The target is an acyl carrier protein from Nocardiopsaceae: MSEAYDLLVDRLTNQLGLDRDEIGPDMTFEELRLDSFAMVELGLMLHEELGVFLFEEFDPQTTLAQAAERMSHTTNESAQEQQ

Our starting antibody Fv, numbered sequentially along each chain, is: VH: EVQLQQSGPELVKPGASVKMSCKASGYSFTAYNIHWVKQKPGQGLEWIGYINPYNDKTKYNEKFKGKATLTSDKSSSTAYMELSSLTSEDSAVYYCARQPSFKYWGQGTLVTVSA VL: DIVMTQSPATLSVTPGDRVSLSCRASQSIGISLHWYRQKSHESPRLLIKYASFLASGIPSRFSGSGSGSDFTLSINSVEPEDVGVYYCQNNHGLPYTFGSGTKLEIK

A model of the two together, with the target as the first chain:
Amino acid sequence: MSEAYDLLVDRLTNQLGLDRDEIGPDMTFEELRLDSFAMVELGLMLHEELGVFLFEEFDPQTTLAQAAERMSHTTNESAQEQQ
Amino acid sequence: EVQLQQSGPELVKPGASVKMSCKASGYSFTAYNIHWVKQKPGQGLEWIGYINPYNDKTKYNEKFKGKATLTSDKSSSTAYMELSSLTSEDSAVYYCARQPSFKYWGQGTLVTVSA
Amino acid sequence: DIVMTQSPATLSVTPGDRVSLSCRASQSIGISLHWYRQKSHESPRLLIKYASFLASGIPSRFSGSGSGSDFTLSINSVEPEDVGVYYCQNNHGLPYTFGSGTKLEIK
């Protein structure tokens, strides 16, 4: 489990109220019943946490594993840019 | 640099099949879905479907179920589309593109179906 | 399927003109709307993502607005390189759908 995946699951459960027992890495946001409105909101919440603009990198067809990998990649790019 | 490099043009006969490729480089291949888009000459864009290279799950536009088959190969970072039972209606340029927000497109593969 | 309706079909302008292109979705799609420009014999190029966010490398003369079902792409001072067909794309739900395009021409 990556740190990014754990953070994503934490925000989905604690901020968006999803049941942790119903969340798996192969599920899409659509399968979790998140629409494009919720995707934008999630990305903005993660932006506050990570200091990067992520809502453009996710859509309802993105799996949680894909999202976590994108979060790790985008965070690294932002850290390099600031340095 | 993110690149999607597509296979070359195909001249094929009606009733045949064709398989084209989309080789990805410059990013983590399994982290993003590959989508396919059709454009008939002088016409607009039509979404065919996508493949998730992480788990090989696919989704298709209903119009292309039975026509298009999407696959991928993690070891070569390559996505494939096969079109079957070709007719003149399948003559088009076919693009691969990376989601979300289709920033990265392949250069297109021209398929010409001619007797 | 979400139908994307673009207008006008063709727009003939003079360099320096301010232009607006319209895109209407058959149902609300929030801000899940992208704009592309396709030049002759080229792949589409992303201009605007999520209705109003300028894609990297795109000149600031391009802007997007709207939410829900009505969207606008604006070019505040058209340049000759802007010739092409402009497509909007629903990114709210599957199947993804494109508008029929607006062809921008220079007189």

All the structures and binding effects here are model predictions, not experimental results.

## Variant 1: light CDR3

We begin with light His92Phe + Leu94Arg + Tyr96Trp. In the starting design, His92 hydrogen-bonds to target Ser36, Leu94 rests against target Gln61, and Tyr96 hydrogen-bonds to target Asp59.

Predicted binding is greatly reduced, so the starting design remains the parent sequence. The antibody cannot be placed reliably, leaving no new contacts to read. Three larger side chains may crowd this loop, but we cannot separate their effects.

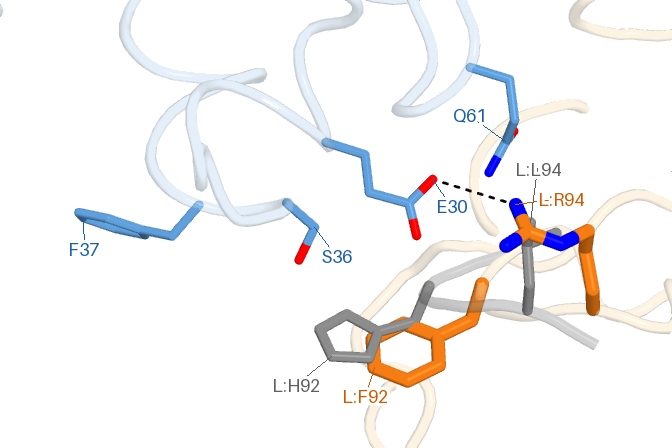
Light His92Phe + Leu94Arg near target Ser36 and Gln61, with old side chains gray, new ones orange and target residues blue. Only one of the repeated predictions is pictured each time, with dashes for its possible hydrogen bonds; the discussion ignores those that don't recur across predictions.

## Variant 2: heavy CDR1 and CDR3

Next comes heavy Ser28Asn + Tyr32Gln + Ser101Asn. Ser28 hydrogen-bonds to target Glu69, Tyr32 bonds to target Glu57 while lying against Arg70, and Ser101 only grazes target Glu56.

The variant underperforms badly in silico and is dropped. Its binding mode is uncertain. All three replacements can form hydrogen bonds, so polarity alone is apparently not enough.

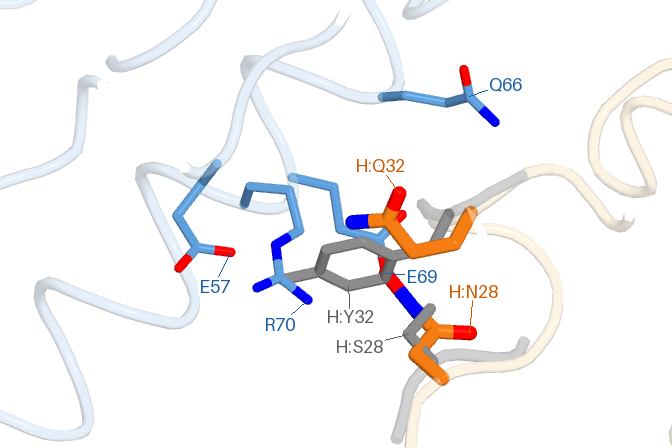
Heavy Tyr32Gln + Ser28Asn with target Glu57, Glu69 and Arg70.

## Variant 3: both CDR3 loops

Now take heavy Ser101Gln + light His92Lys. The serine just reaches target Glu56, and the histidine bonds to target Ser36.

Predicted binding is improved, and this becomes the parent sequence. Heavy Gln101 hydrogen-bonds to the backbone of target Glu56, while light Lys92 has no lasting contact. Elsewhere, heavy Thr30 gains a bond to target Glu69, and some packing against target Phe55 and Phe58 is lost. Glutamine's longer reach may help, as may a positive charge near an acidic target.

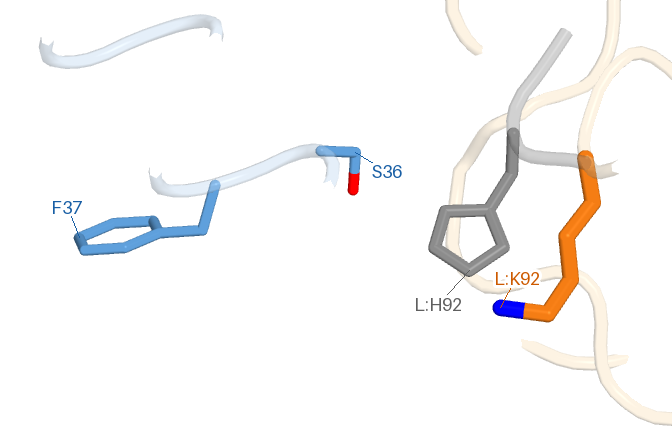
Light His92Lys beside target Ser36 and Phe37.

## Variant 4: heavy position 59

Heavy Lys59Gln changes a residue that makes no persistent contact with the target.

It is predicted to be strongly deleterious, and we keep the lysine. No dependable complex emerges, and the contacts do not explain why. Lost long-range attraction to the acidic target is one possibility.

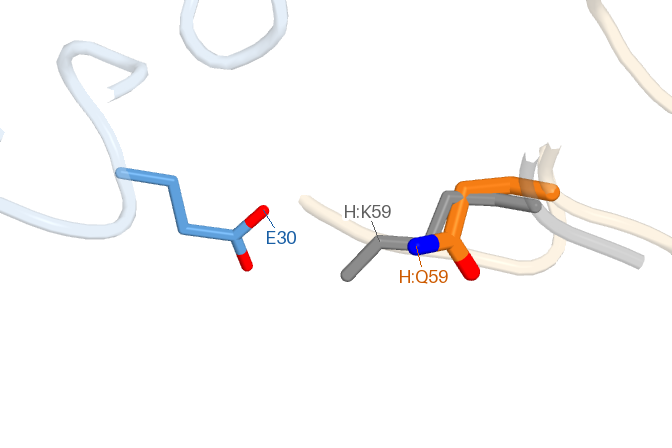
Heavy Lys59Gln with target Glu30.

## Variant 5: heavy CDR1 and CDR2

Consider heavy Ser28Asp + Tyr54Leu + Lys57Gln. Ser28 bonds to target Glu69, Tyr54 leans on target Ala65, and Lys57 brushes target Asp26.

This set is expected to reduce affinity and is not kept. Asp28 touches and hydrogen-bonds to target His73, but sits close to the negative Glu69. Leu54 still covers Ala65, and Gln57 makes only glancing contacts. Heavy Gln101 and light Phe53 gain some packing. Adding an acid and removing a base plausibly costs more than that packing returns.

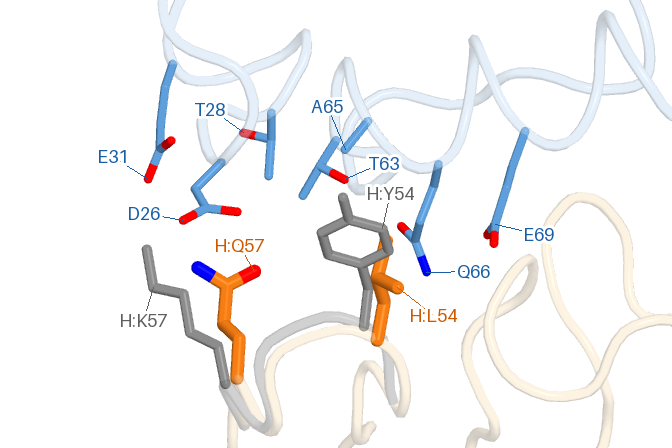
Heavy Tyr54Leu + Lys57Gln with target Asp26, Thr28, Thr63 and Ala65.

## Variant 6: light position 94

Light Leu94Tyr puts an aromatic ring where leucine meets target Gln61.

Predicted binding is sharply reduced, so leucine stays. Without a trustworthy pose, we can only infer that this spot prefers a compact aliphatic side chain to a long, rigid one.

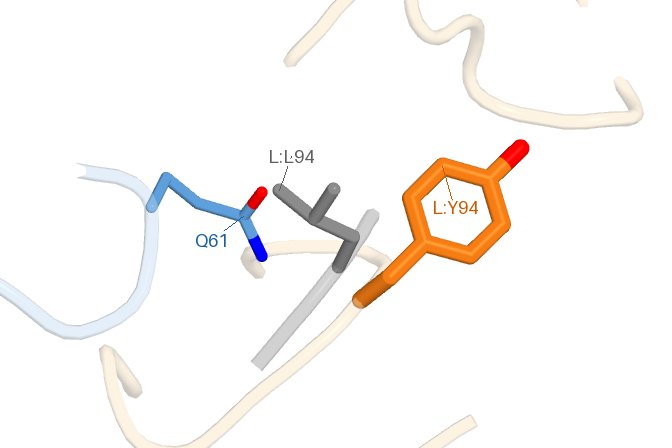
Light Leu94Tyr next to target Gln61.

## Variant 7: heavy position 33

What about heavy Asn33Tyr? This asparagine hydrogen-bonds to both target Gln66 and the backbone of target Gln61.

The mutation is expected to reduce affinity greatly and is set aside. The model finds no convincing arrangement. A short amide can both donate and accept hydrogen bonds, and tyrosine probably cannot bridge the same partners.

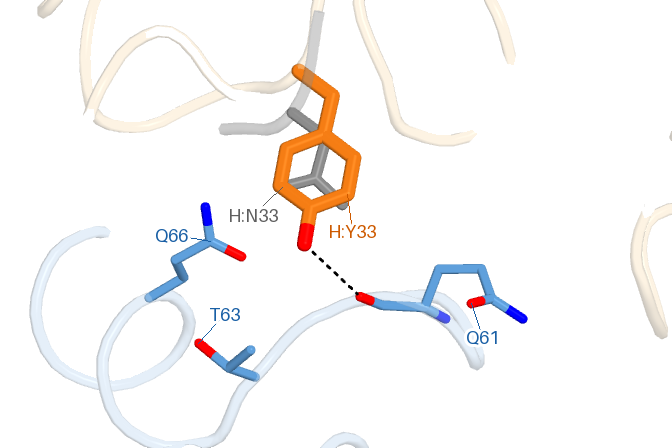
Heavy Asn33Tyr among target Gln61, Thr63 and Gln66.

## Variant 8: three tyrosines

Here we have heavy Tyr32Leu + heavy Tyr50Leu + light Tyr50Ile. Heavy Tyr32 engages target Glu57 and Arg70, heavy Tyr50 lies against and bonds to target Gln61, and light Tyr50 only skims target Phe58 in this parent sequence.

In silico, the variant underperforms by a wide margin, and the tyrosines stay. The leucines still touch Arg70 and Gln61, but both hydrogen bonds vanish. Light Ile50 settles against target Phe55 and Glu56. Among other shifts, heavy Ala31 loses its backbone bond to target Arg70, and heavy Arg98 ends up near that like charge. Hydrophobic contact seemingly cannot replace the polar bonds.

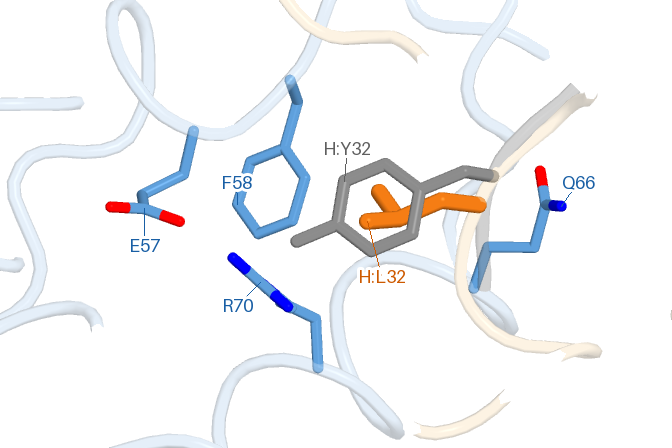
Heavy Tyr32Leu with target Glu57, Phe58 and Arg70.

## Variant 9: heavy CDR2 and light CDR3

Heavy Asn52His + light Leu94Trp replaces an asparagine bonded to target Gln66 and the leucine beside target Gln61.

The pair is predicted to be highly deleterious and is discarded. There is no reliable structure to inspect. Tryptophan may be too bulky at light 94, as we suspect for tyrosine, though disturbing the Gln66 bond could also matter.

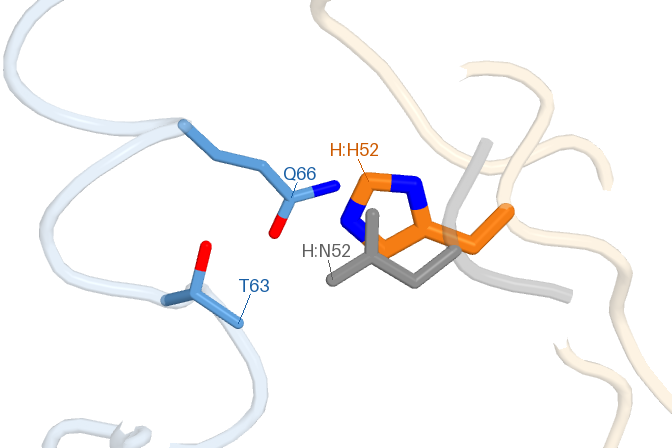
Heavy Asn52His near target Thr63 and Gln66.

## Variant 10: heavy position 33

Heavy Asn33Ile returns to the asparagine bridging target Gln61 and Gln66, this time with a nonpolar residue of similar size.

Predicted binding is greatly reduced, the pose is unresolved, and asparagine stays. Since tyrosine and isoleucine each have this effect alone, the amide's hydrogen bonds are a likelier explanation than size.

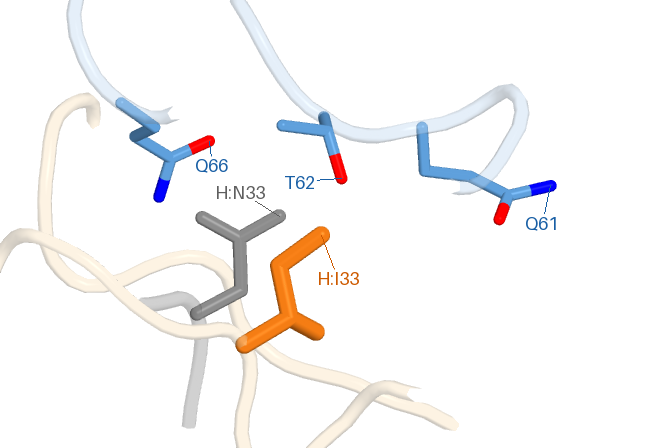
Heavy Asn33Ile with target Gln61, Thr62 and Gln66.

## Variant 11: around target Glu56 and Glu57

Now we try heavy Tyr32Val + heavy Gln101Leu + light Lys49Tyr. Tyr32 contacts target Glu57 and Arg70, and Gln101 bonds to the backbone of target Glu56. Lys49, a framework residue, lies along Glu56 and forms a salt bridge with it.

This variant heavily underperforms the parent sequence in silico and goes no further. No clear binding mode appears. Each mutation removes a polar partner of the same acidic patch, which may be the shared problem.

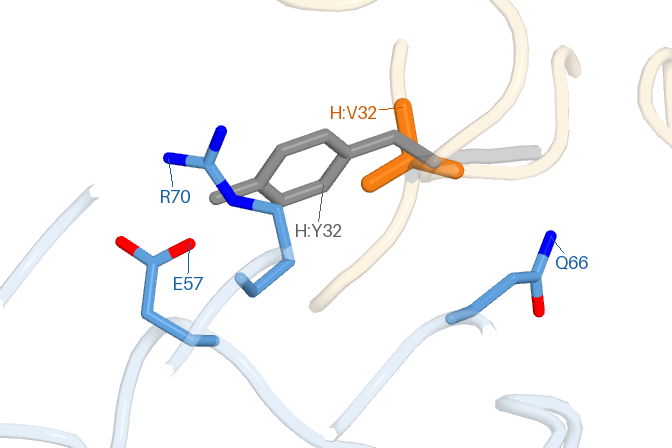
Heavy Tyr32Val with target Glu57, Gln66 and Arg70.

## Variant 12: heavy position 99

Heavy Gln99Asp alters a glutamine that hydrogen-bonds to target Asp59 and Thr62 and presses against Asp59 and Gln61.

The mutation is predicted to be beneficial and joins the parent sequence. Asp99 gives up those contacts and forms a salt bridge with target Arg70. It also lies near target Asp59, but the pairing with arginine apparently outweighs that repulsion. Even an acidic target can offer a local partner for an acid.

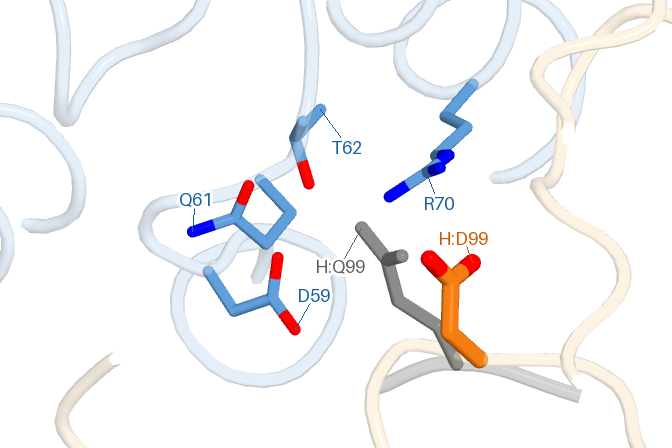
Heavy Gln99Asp among target Asp59, Gln61, Thr62 and Arg70.

## Variant 13: all three heavy loops

Next is heavy Tyr32Arg + Asn52Gly + Pro100Val. Tyr32 meets target Glu57 and Arg70, Asn52 bonds to target Gln66, and Pro100 nestles against target Glu57 and Asp59.

These mutations are expected to reduce affinity substantially, and none is carried forward. The complex is too uncertain to read. Arg32 might repel target Arg70, while adding glycine and removing proline could loosen the loops.

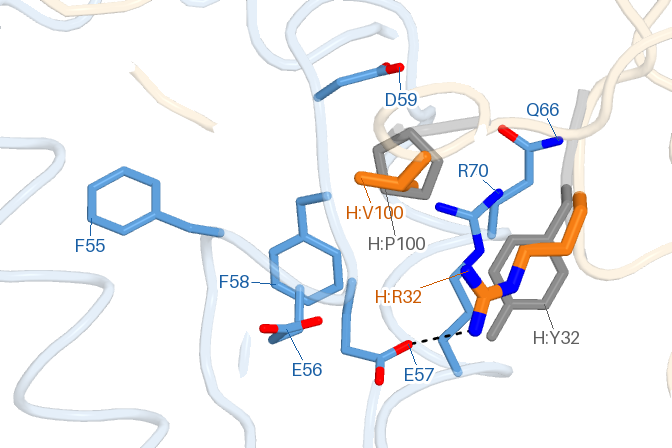
Heavy Pro100Val + Tyr32Arg with target Glu57, Phe58, Asp59 and Arg70.

## Variant 14: heavy CDR2 and two light loops

Take heavy Lys57Arg + light Ser32Asn + light Asn91Asp. Lys57 brushes target Asp26, Ser32 has no stable contact in this parent sequence, and Asn91 lightly touches target Asp59 and Pro60.

The variant outperforms in silico and becomes the parent sequence. Heavy Arg57 forms a salt bridge with target Glu31. On the light chain, Asn32 grazes target Ser36 and Pro60, Asp91 sits near the like charge of target Asp59, and Tyr96 gains packing against target Gln61. The salt bridge is a plausible source of the gain, but no variant isolates it.

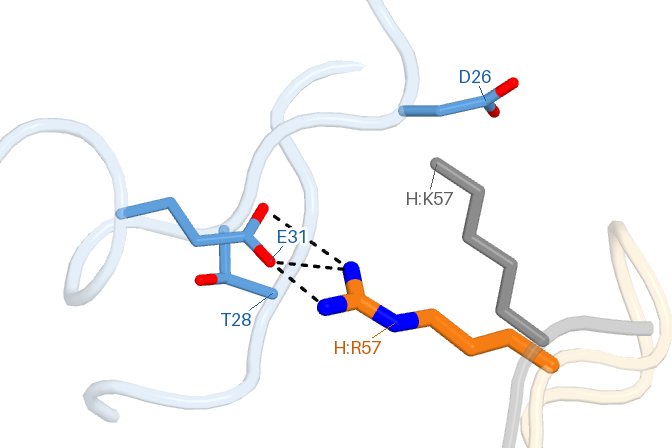
Heavy Lys57Arg with target Asp26, Thr28 and Glu31.

## Variant 15: heavy CDR2 and light CDR3

We turn to heavy Tyr54Trp + heavy Asn55Phe + light Leu94Met. Tyr54 covers target Ala65, Asn55 hydrogen-bonds to target Asp26, and Leu94 sits against target Gln61.

Predicted binding is severely reduced, so the parent sequence stands. No pose is well supported. Phenylalanine cannot keep the bond to Asp26, and two large neighboring rings may crowd the loop, although methionine could contribute too.

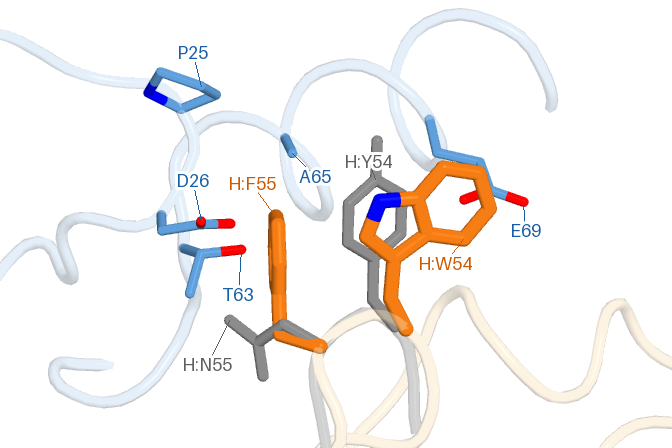
Heavy Tyr54Trp + Asn55Phe, laid onto the pose of the parent sequence, with target Asp26, Thr63 and Ala65.

## Variant 16: two heavy loops and light CDR3

Consider heavy Ala31Gln + heavy Arg57Gln + light Asp91Leu. Ala31 touches target Glu69 and makes a backbone hydrogen bond to Arg70. Arg57 pairs with target Glu31, and Asp91 lies near target Asp59.

The combination is predicted to be strongly deleterious and is not adopted. Gln31 preserves alanine's contacts and Leu91 rests on target Pro60, but Gln57 loses the salt bridge. Heavy Lys59 takes over Glu31, and heavy Gln101 gains a bond to the backbone of target Phe55. Meanwhile, heavy Ser28 loses its bond to Glu69, and light Lys49 its packing against target Glu56. Losing Arg57 may matter, but such mixed changes identify no single cause.

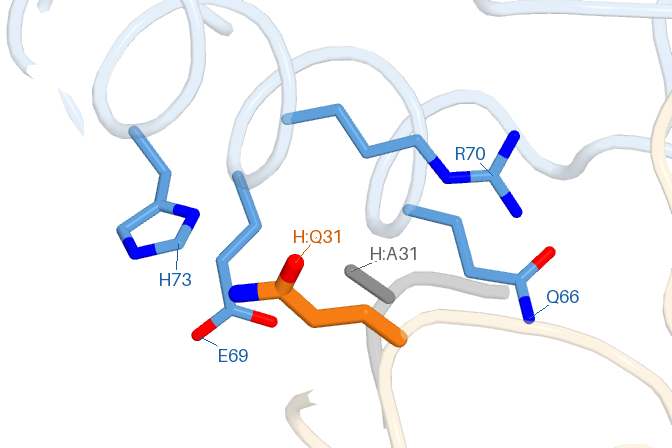
Heavy Ala31Gln with target Gln66, Glu69, Arg70 and His73.

## What this target wants

The best design is variant 14, carrying heavy Lys57Arg + Gln99Asp + Ser101Gln and light Ser32Asn + Asn91Asp + His92Lys. Its predicted binding is greatly improved over the start, and its interface is modelled with confidence.

Its sequence is: VH: EVQLQQSGPELVKPGASVKMSCKASGYSFTAYNIHWVKQKPGQGLEWIGYINPYNDRTKYNEKFKGKATLTSDKSSSTAYMELSSLTSEDSAVYYCARDPQFKYWGQGTLVTVSA VL: DIVMTQSPATLSVTPGDRVSLSCRASQSIGINLHWYRQKSHESPRLLIKYASFLASGIPSRFSGSGSGSDFTLSINSVEPEDVGVYYCQNDKGLPYTFGSGTKLEIK

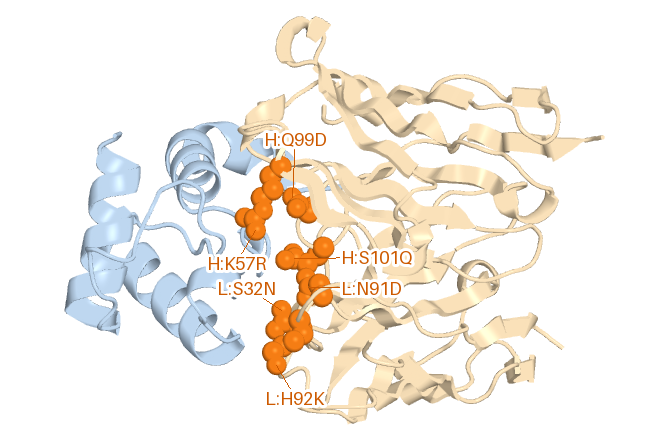
The whole final complex, with the target pale blue, the binder pale orange and side chains that differ from the start as orange spheres.

The predictions favor a precise polar fit around target Gln61 and Gln66, supplied by heavy Asn33, Tyr50 and Asn52, with light Leu94 and Tyr96 alongside. Single mutations give the clearest support for a small amide at heavy 33 and for leucine over tyrosine at light 94.

Along target Phe55 to Asp59, they favor keeping heavy Tyr32, Pro100 and Gln101 and light Lys49 and Tyr50, which together combine packing with polar bonds. Every variant replacing heavy Tyr32 underperforms in silico, though always with other mutations present.

They also favor charges matched to local partners: aspartate at heavy 99 for target Arg70 and, less certainly, arginine at heavy 57 for target Glu31. Heavy Lys59 appears worth keeping even without a steady contact. The changes to avoid, on these predictions, are removing positive charge from heavy CDR2, adding bulk beside target Gln61, and trading hydrogen-bonding side chains for purely hydrophobic ones.